# Antibody design against a DnaA N-terminal domain

The binder covers a largely helical surface of a DnaA N-terminal domain-containing protein from Bacteria candidate phyla, where leucine, alanine and phenylalanine lie among glutamines. All structures and binding outcomes here come from prediction, not measurement.

Target: MNSEELWQAVLAQLQLSLSPASFTTWFKNTKISSLEKNTAIISVPNSFVKEWLEQKYTKTILKILHSLNEDIKEIRYEIKSVKKEEKSRETLLF

Starting antibody Fv: VH: EVQLQQSGTVLARPGASVKMSCEASGYSLYGLLIHWLKKRPGQGLEWIGTINLGFGKTSYNQRFKGKAKLTAVTSTSTAYMELSSLTNEDSAVYYCTRLRVYLDDEDDLDYWGQGTTLTVSS VL: DIQMTQTTSSLSASLGDRVTISCRASQDIRDDLTWYQQKPDGTVKLLIYYADNLESGVPSRFSGSGSGTDYSLTISNLEQEDVANYFCQQTLENPLTFGGGTKLEIK

The predicted pose of the binder on its target:
Amino acid sequence: MNSEELWQAVLAQLQLSLSPASFTTWFKNTKISSLEKNTAIISVPNSFVKEWLEQKYTKTILKILHSLNEDIKEIRYEIKSVKKEEKSRETLLF
Amino acid sequence: EVQLQQSGTVLARPGASVKMSCEASGYSLYGLLIHWLKKRPGQGLEWIGTINLGFGKTSYNQRFKGKAKLTAVTSTSTAYMELSSLTNEDSAVYYCTRLRVYLDDEDDLDYWGQGTTLTVSS
Amino acid sequence: DIQMTQTTSSLSASLGDRVTISCRASQDIRDDLTWYQQKPDGTVKLLIYYADNLESGVPSRFSGSGSGTDYSLTISNLEQEDVANYFCQQTLENPLTFGGGTKLEIK
């Protein structure tokens, strides 16, 4: 599974256990930005989301990711405050 | 993209159980949530529950716990709903759907099955 | 549970009219409201999400408005293809709940 598929799986599982509003508040504009051998790097929009996910969701997210790719042993977060100018341009990346 | 094909009309007697299916054709099973909805004539839709097609994890409306059981078979990409202890109140059209998730994706579309009609009569 | 109410169950109007369909929530749903169109053949299409955002491909004559507990769908310049059942859904919390629908007919 590629990183986009892995993240969609995480989001789907979390959506089942959270209220719709809570899910949107914390997981909007999140993605896996890179997938190293043992580490998934998760892009989050700001430091408030980073701190909250680190404290409340790291264990849950890691459990889901590990179930789909046994090589993933840890999660790290990075802040990507991105206001993309045009969404359509980014599909041409590959 | 995602297409949802539901099983055909079901006729049943009170007290019986029935199992209906929703076959998904799509790309990411583990990212696919299937919602089940009930529609009776003259009433609004009722949400029964949701299942992750890949993982099989479920979330139920409390009103349907014990009435409905959601399962999935990953190898056939098929979600199932079993309704038990049928009464006339269970006569309805049942939909499986992929309802929109309001995250970042402008191309996140709703997909609805064609519906399965259940008639419970003595 | 959040109850969604559409007090008007059917509505008759003429081609070219402007109509407004109302939806009320039993509590503040913070604009987490979706409008659907169900055509006579049974197909369902999302029209408006998050109260006032028009879904891609939906004609601009459709618009959503409202806040808090009171929301509206407005259809301007009615066309024959707008004959449908229109219903709302709250997306704030589980259980997801729907309005009873408003059937729109053309005279």

Residues are numbered sequentially along each chain, not by an antibody scheme. Each step is compared with the baseline, the best design up to that point.

## Step 1: heavy-chain Tyr27→Phe / light-chain Glu93→Leu

Heavy-chain Tyr27, in CDR-H1, has no stable target contact, and light-chain Glu93, in CDR-L3, grazes target Pro20. The pair ranks far worse and is dropped. No reliable pose emerges, so contacts cannot explain the loss, and neither swap can be singled out.

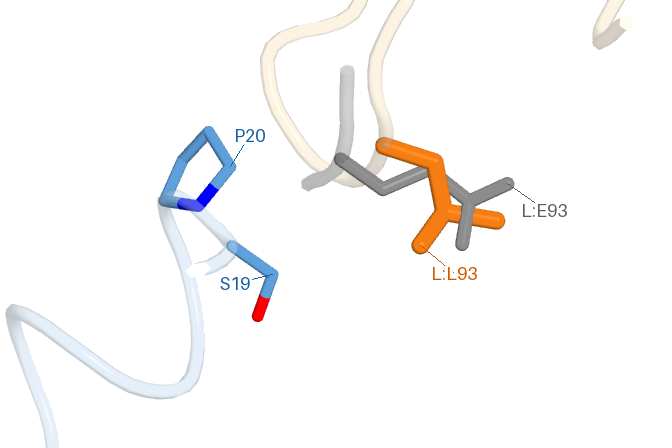
Light-chain Glu93→Leu is overlaid on the earlier pose, with the old side chain gray, the new one orange and target Ser19 and Pro20 blue. Here and below, any dashes link polar atoms that lie close in one sampled model; some don't hold up in repeat predictions, and the text doesn't count them.

## Step 2: heavy-chain Lys57→Ser

Lys57, in CDR-H2, lies against target Gln13 and Leu16. The calculation favors the swap, which joins the baseline. The pose shifts, and serine hydrogen-bonds to Gln13. A short hydroxyl side chain probably suits this uncharged patch better than a long, charged one.

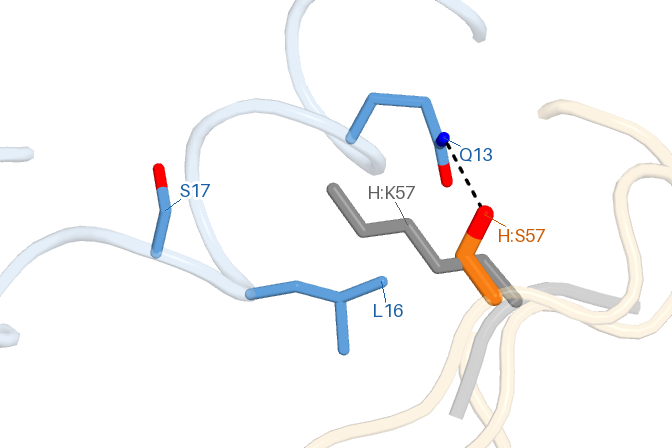
Heavy-chain Lys57→Ser is shown with target Gln13, Leu16 and Ser17.

## Step 3: heavy-chain Leu33→Asn

Leu33, in CDR-H1, rests on target Ala12, Gln15 and Leu16. Asparagine is expected to hurt greatly, so leucine stays. In a shifted pose, asparagine only brushes target Gln13, Ser67 and Leu68. Heavy-chain Tyr30 loses target Ala9, and heavy-chain Asn52 loses its hydrogen bond to Gln13. Leucine's nonpolar packing likely anchors these neighbors too.

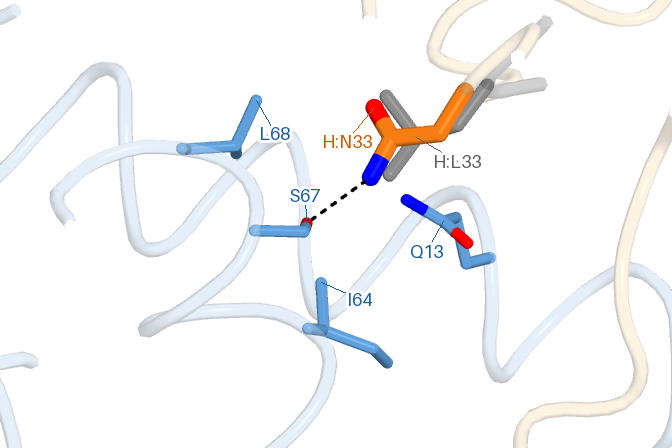
Heavy-chain Leu33→Asn appears by target Gln13, Ser67 and Leu68, with the old binder overlaid on the new pose.

## Step 4: heavy-chain Tyr102→Val / light-chain Leu92→Tyr

Heavy-chain Tyr102, in CDR-H3, skims target Thr24 and Lys28, while light-chain Leu92, in CDR-L3, skims target Ser19, Pro20 and Ala21. This variant ranks worse and is set aside. The new tyrosine packs against Ala21, but valine finds no lasting contact. The pose shifts, heavy-chain Tyr30 leaves target Ala9, and heavy-chain Asp105 approaches target Glu4. That like-charge pairing may contribute, though either swap could be responsible.

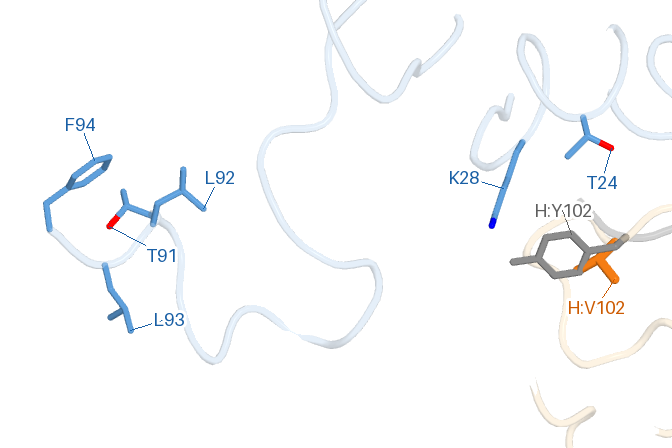
Heavy-chain Tyr102→Val is shown near target Thr24 and Lys28.

## Step 5: heavy-chain Asn52→Tyr / light-chain Glu93→Gly

Heavy-chain Asn52, in CDR-H2, hydrogen-bonds to target Gln13, and light-chain Glu93 lightly touches target Pro20. The calculation strongly disfavors the pair, and the baseline stands. There is no dependable pose to inspect. A bulky ring could disrupt the Gln13 contact, or glycine could loosen CDR-L3.

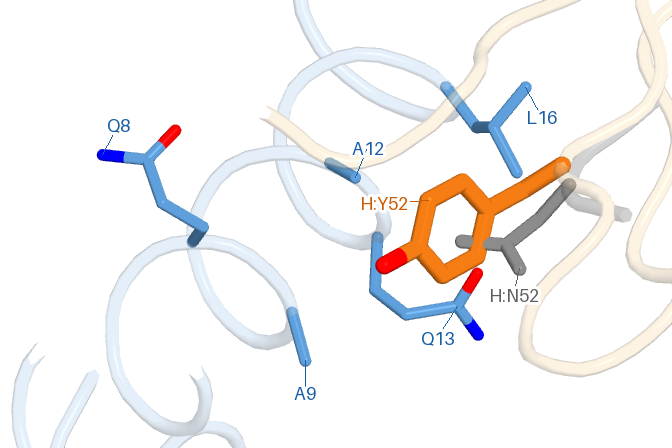
Heavy-chain Asn52→Tyr is overlaid on the earlier pose beside target Ala12, Gln13 and Leu16.

## Step 6: heavy-chain Tyr30→Met

Tyr30, in CDR-H1, covers target Met1, Ala9 and Leu68. Methionine ranks far worse and is not kept. As the pose shifts, it retains Met1 and Leu68 but misses Ala9. Nonpolar character alone seems insufficient, and a broad, rigid ring may span this patch better than a flexible chain.

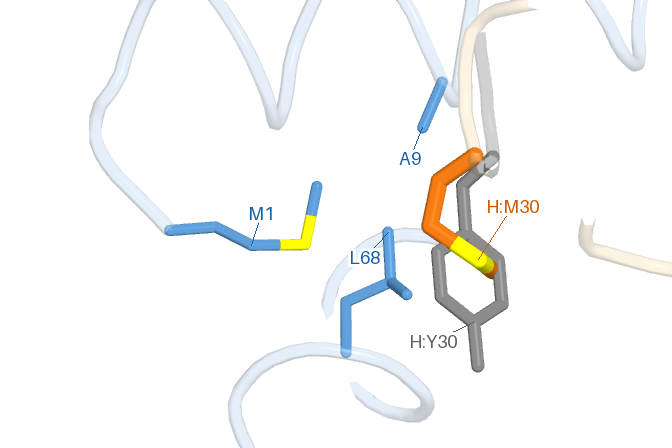
Heavy-chain Tyr30→Met is shown with target Met1, Ala9 and Leu68.

## Step 7: light-chain Leu96→Tyr

Leu96, in CDR-L3, just reaches target Pro20. The swap is expected to hurt, so leucine remains. Tyrosine does pack against Pro20, but the pose shifts. This position usually lies where the antibody's chains meet, so extra bulk may disturb their fit.

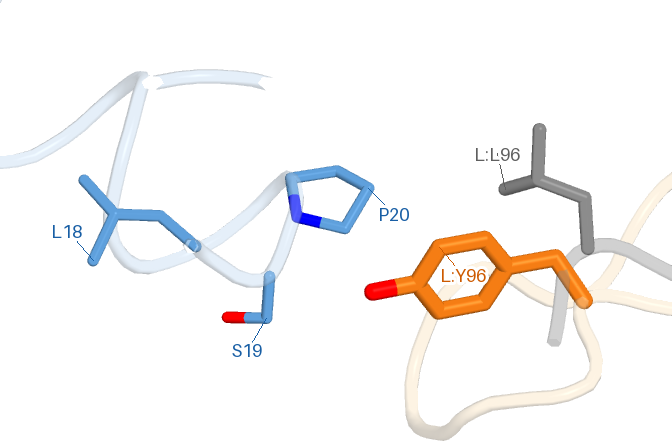
Light-chain Leu96→Tyr is shown near target Leu18, Ser19 and Pro20.

## Step 8: light-chain Asp32→Tyr

Asp32, in CDR-L1, grazes target Ala21. The variant ranks about level, leaving the baseline unchanged. Tyrosine settles against Ala21 in a shifted pose. Covering so small a side chain apparently adds little.

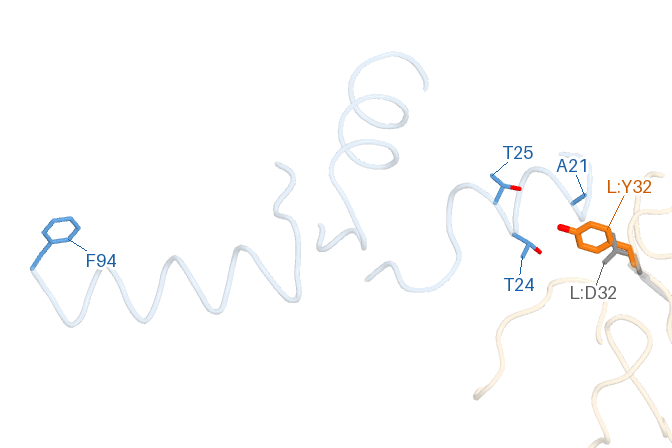
Light-chain Asp32→Tyr is shown with target Ala21, Thr24 and Thr25.

## Step 9: heavy-chain Tyr102→Lys

Tyr102 is in light contact with target Thr24 and Lys28. Lysine is expected to make little difference and is not adopted. It brushes Thr24, while the pose shifts and heavy-chain Tyr30 loses target Met1 and Ala9. The contacts do not explain why these losses cost so little.

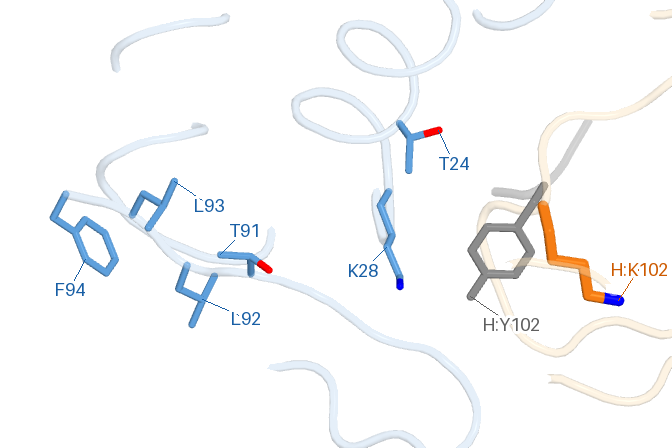
Heavy-chain Tyr102→Lys is shown near target Thr24 and Lys28.

## Step 10: heavy-chain Asn52→Phe / Phe55→Leu

In CDR-H2, Asn52 hydrogen-bonds to target Gln13, and Phe55 lies against target Gln13, Ile64 and Leu68. Together the swaps rank far worse and are discarded. The binder takes a different pose, with Phe52 on target Gln8, Ala9, Ala12 and Leu68, and Leu55 on target Glu5 and Gln8. The new packing probably cannot replace the original hydrogen bond and aromatic fit, though the two effects are inseparable here.

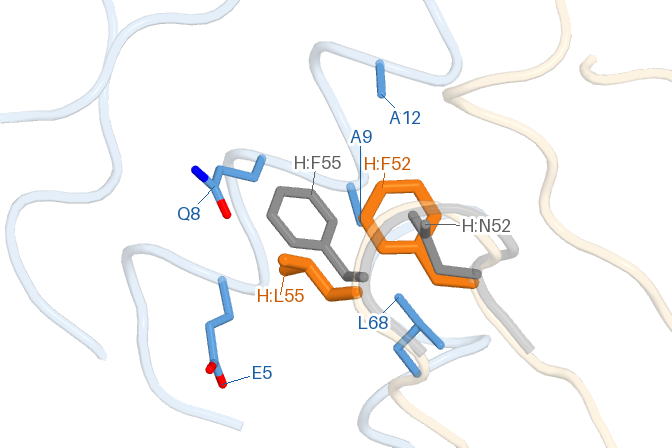
Heavy-chain Asn52→Phe / Phe55→Leu appears by target Glu5, Gln8, Ala12 and Leu68, with the old binder overlaid on the new pose.

## Step 11: heavy-chain Tyr102→Asp

Tyr102 sits at the edge of target Thr24 and Lys28. Aspartate is disfavored by the calculation, so tyrosine stays. The pose shifts, and aspartate holds no contact, even with the oppositely charged Lys28. Reach may matter here, since long lysine is tolerated while both variants with a short side chain rank worse, although valine came with a second swap.

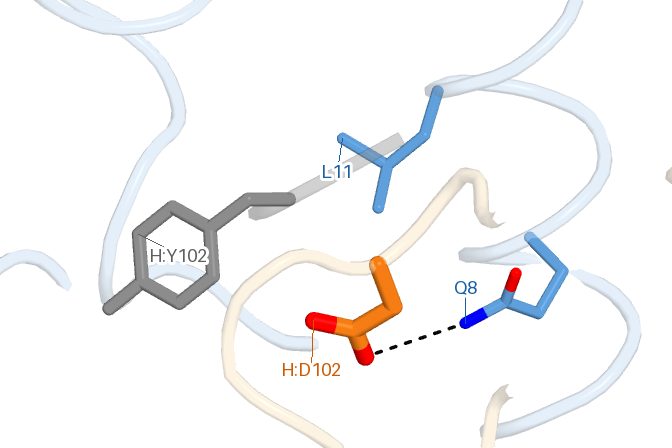
Heavy-chain Tyr102→Asp appears by target Gln8 and Leu11, with the old binder overlaid on the new pose.

## Step 12: heavy-chain Ser59→Asp

Ser59, in CDR-H2, rests against target Leu16. The ranking hardly moves, and serine is retained. Aspartate only grazes Leu16, while heavy-chain Leu103 gains packing on target Thr24. These small changes may offset each other.

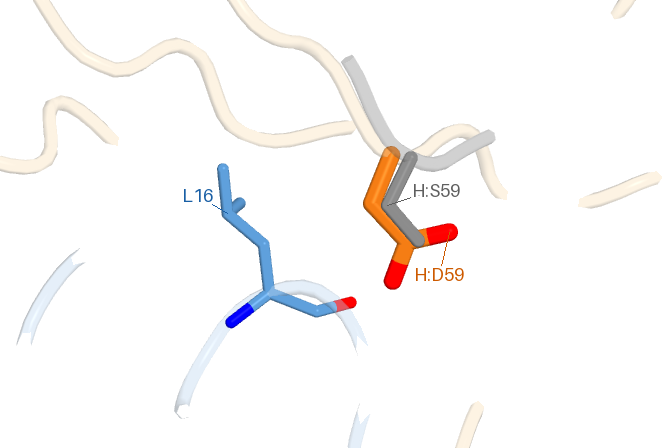
Heavy-chain Ser59→Asp is shown beside target Leu16.

## Step 13: light-chain Asn94→Val

Asn94, in CDR-L3, brushes target Leu18 and Pro20. Valine ranks worse and is rejected. It barely reaches Pro20, the pose shifts, and heavy-chain Leu103 loses target Leu11. Valine seems to give up a polar group without adding useful packing.

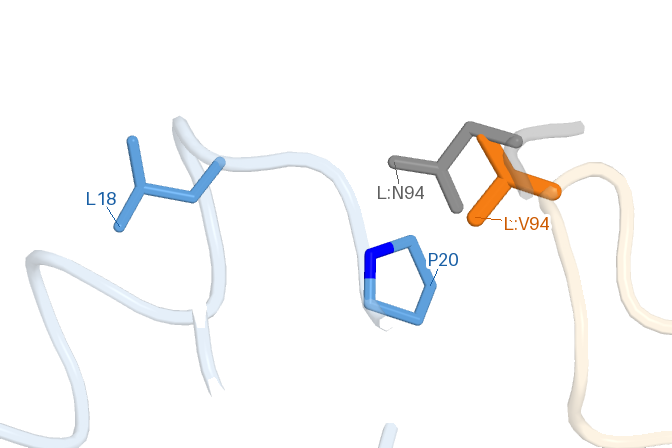
Light-chain Asn94→Val is shown with target Leu18 and Pro20.

## Step 14: light-chain Thr91→Leu / Asn94→Tyr

In CDR-L3, Thr91 skims target Pro20 and Ala21, and Asn94 skims target Leu18 and Pro20. The pair is expected to help, and both swaps enter the baseline. In a shifted pose, Leu91 forms a backbone-to-backbone hydrogen bond with Ala21. Tyr94 packs on target Ser19 and Pro20 and hydrogen-bonds to the backbone of target Gln15. Tyrosine offers reach and a hydroxyl that valine lacks, but leucine may also help seat the loop, so neither earns sole credit.

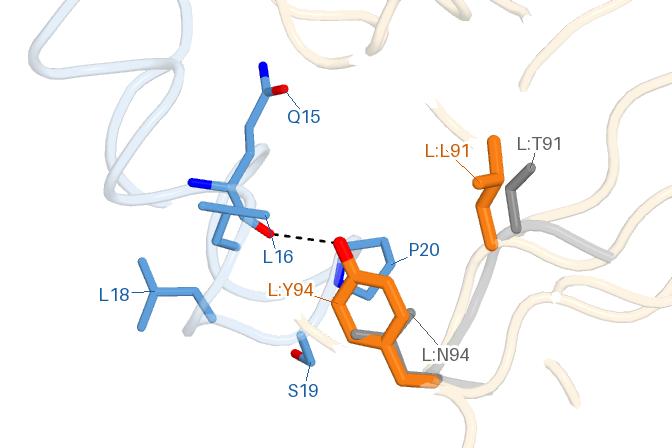
Light-chain Thr91→Leu / Asn94→Tyr is shown with target Gln15, Leu18, Ser19 and Pro20.

## Step 15: heavy-chain Leu103→Ala

Leu103, in CDR-H3, has no stable target contact in the current baseline. Alanine ranks better and is carried forward. It makes no lasting contact either, so direct interactions do not explain the gain. Trimming an unused nonpolar side chain may let the loop settle.

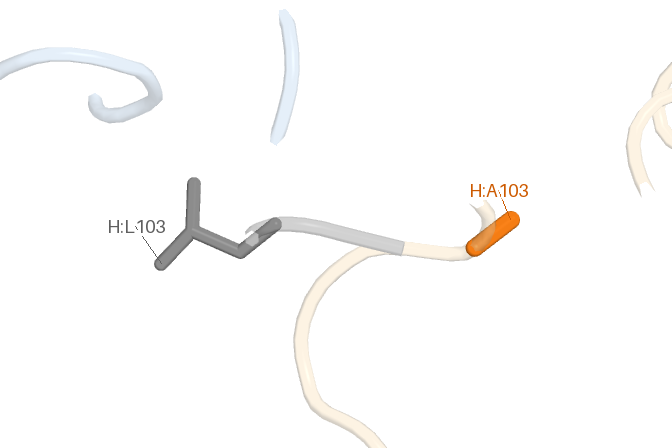
Heavy-chain Leu103→Ala is shown with the old binder overlaid on the new pose and no target residue close enough to draw.

## Step 16: light-chain Arg30→Asp / Leu92→Ala

Arg30, in CDR-L1, grazes target Ala21, and the backbone of Leu92 hydrogen-bonds to that of Ala21. The calculation disfavors the pair, and the baseline holds. Alanine preserves the backbone bond, but aspartate has no stable contact, and heavy-chain Tyr102 loses a hydrogen bond to the backbone of target Phe27. Either the charge reversal or the smaller side chain may unsettle the neighboring CDR-H3.

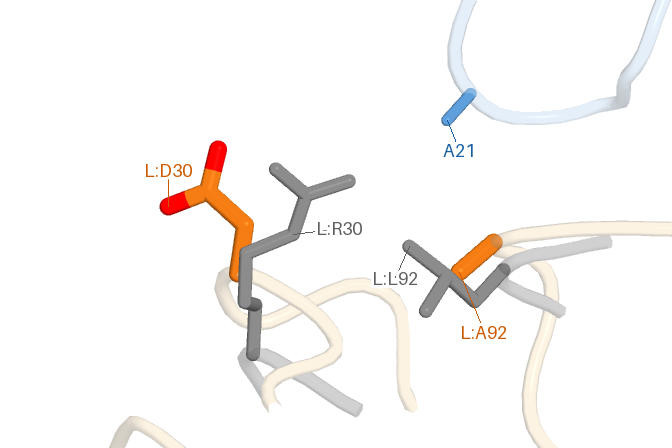
Light-chain Arg30→Asp / Leu92→Ala is shown near target Ala21.

## The resulting design

The best design comes from step 15 and combines heavy-chain Lys57→Ser / Leu103→Ala with light-chain Thr91→Leu / Asn94→Tyr. It ranks far better than the start, and its interface is predicted with confidence.

Final Fv: VH: EVQLQQSGTVLARPGASVKMSCEASGYSLYGLLIHWLKKRPGQGLEWIGTINLGFGSTSYNQRFKGKAKLTAVTSTSTAYMELSSLTNEDSAVYYCTRLRVYADDEDDLDYWGQGTTLTVSS VL: DIQMTQTTSSLSASLGDRVTISCRASQDIRDDLTWYQQKPDGTVKLLIYYADNLESGVPSRFSGSGSGTDYSLTISNLEQEDVANYFCQQLLEYPLTFGGGTKLEIK

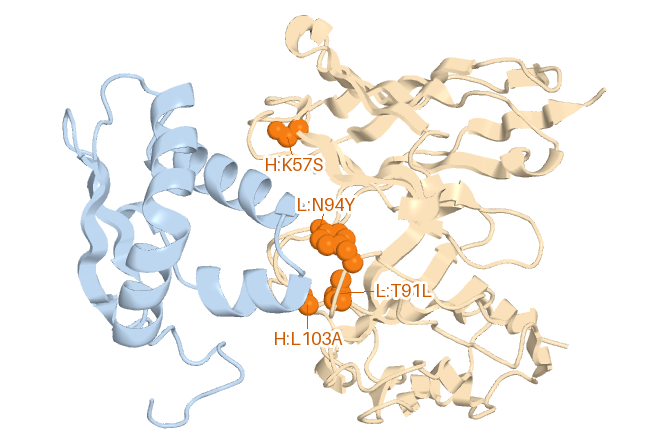
The whole final complex shows the target in pale blue, the binder in pale orange and the side chains changed from the start as orange spheres.

## What the predictions favor

On the target's helical face, the predictions favor shaped nonpolar packing. Heavy-chain Tyr30 lays a ring on target Met1 and Leu68, and heavy-chain Leu33 covers target Ala12, Gln15 and Leu16. Heavy-chain Phe55 meets target Gln13, Ile64 and Leu68, with heavy-chain Thr50 on Leu16. Target Gln13 suits small polar partners, here heavy-chain Asn52 and Ser57.

Around target Leu18 to Ala21, the favored arrangement has light-chain Tyr94 both packing and hydrogen-bonding, accompanied by light-chain Leu91 and a backbone bond from light-chain Leu92. In CDR-H3, heavy-chain Val101 and Tyr102 cover target Phe23, and Tyr102 also hydrogen-bonds to the backbone of target Phe27. Heavy-chain Asp104 forms a salt bridge with target Lys28, and heavy-chain position 103 fares better small.

The predictions argue against asparagine at heavy-chain 33, methionine at heavy-chain 30, aspartate at heavy-chain 102, valine at light-chain 94 and tyrosine at light-chain 96. Rings at heavy-chain 52 and replacements of light-chain Glu93 also look risky, though they appear only in paired swaps. Added packing alone is not reliably favored.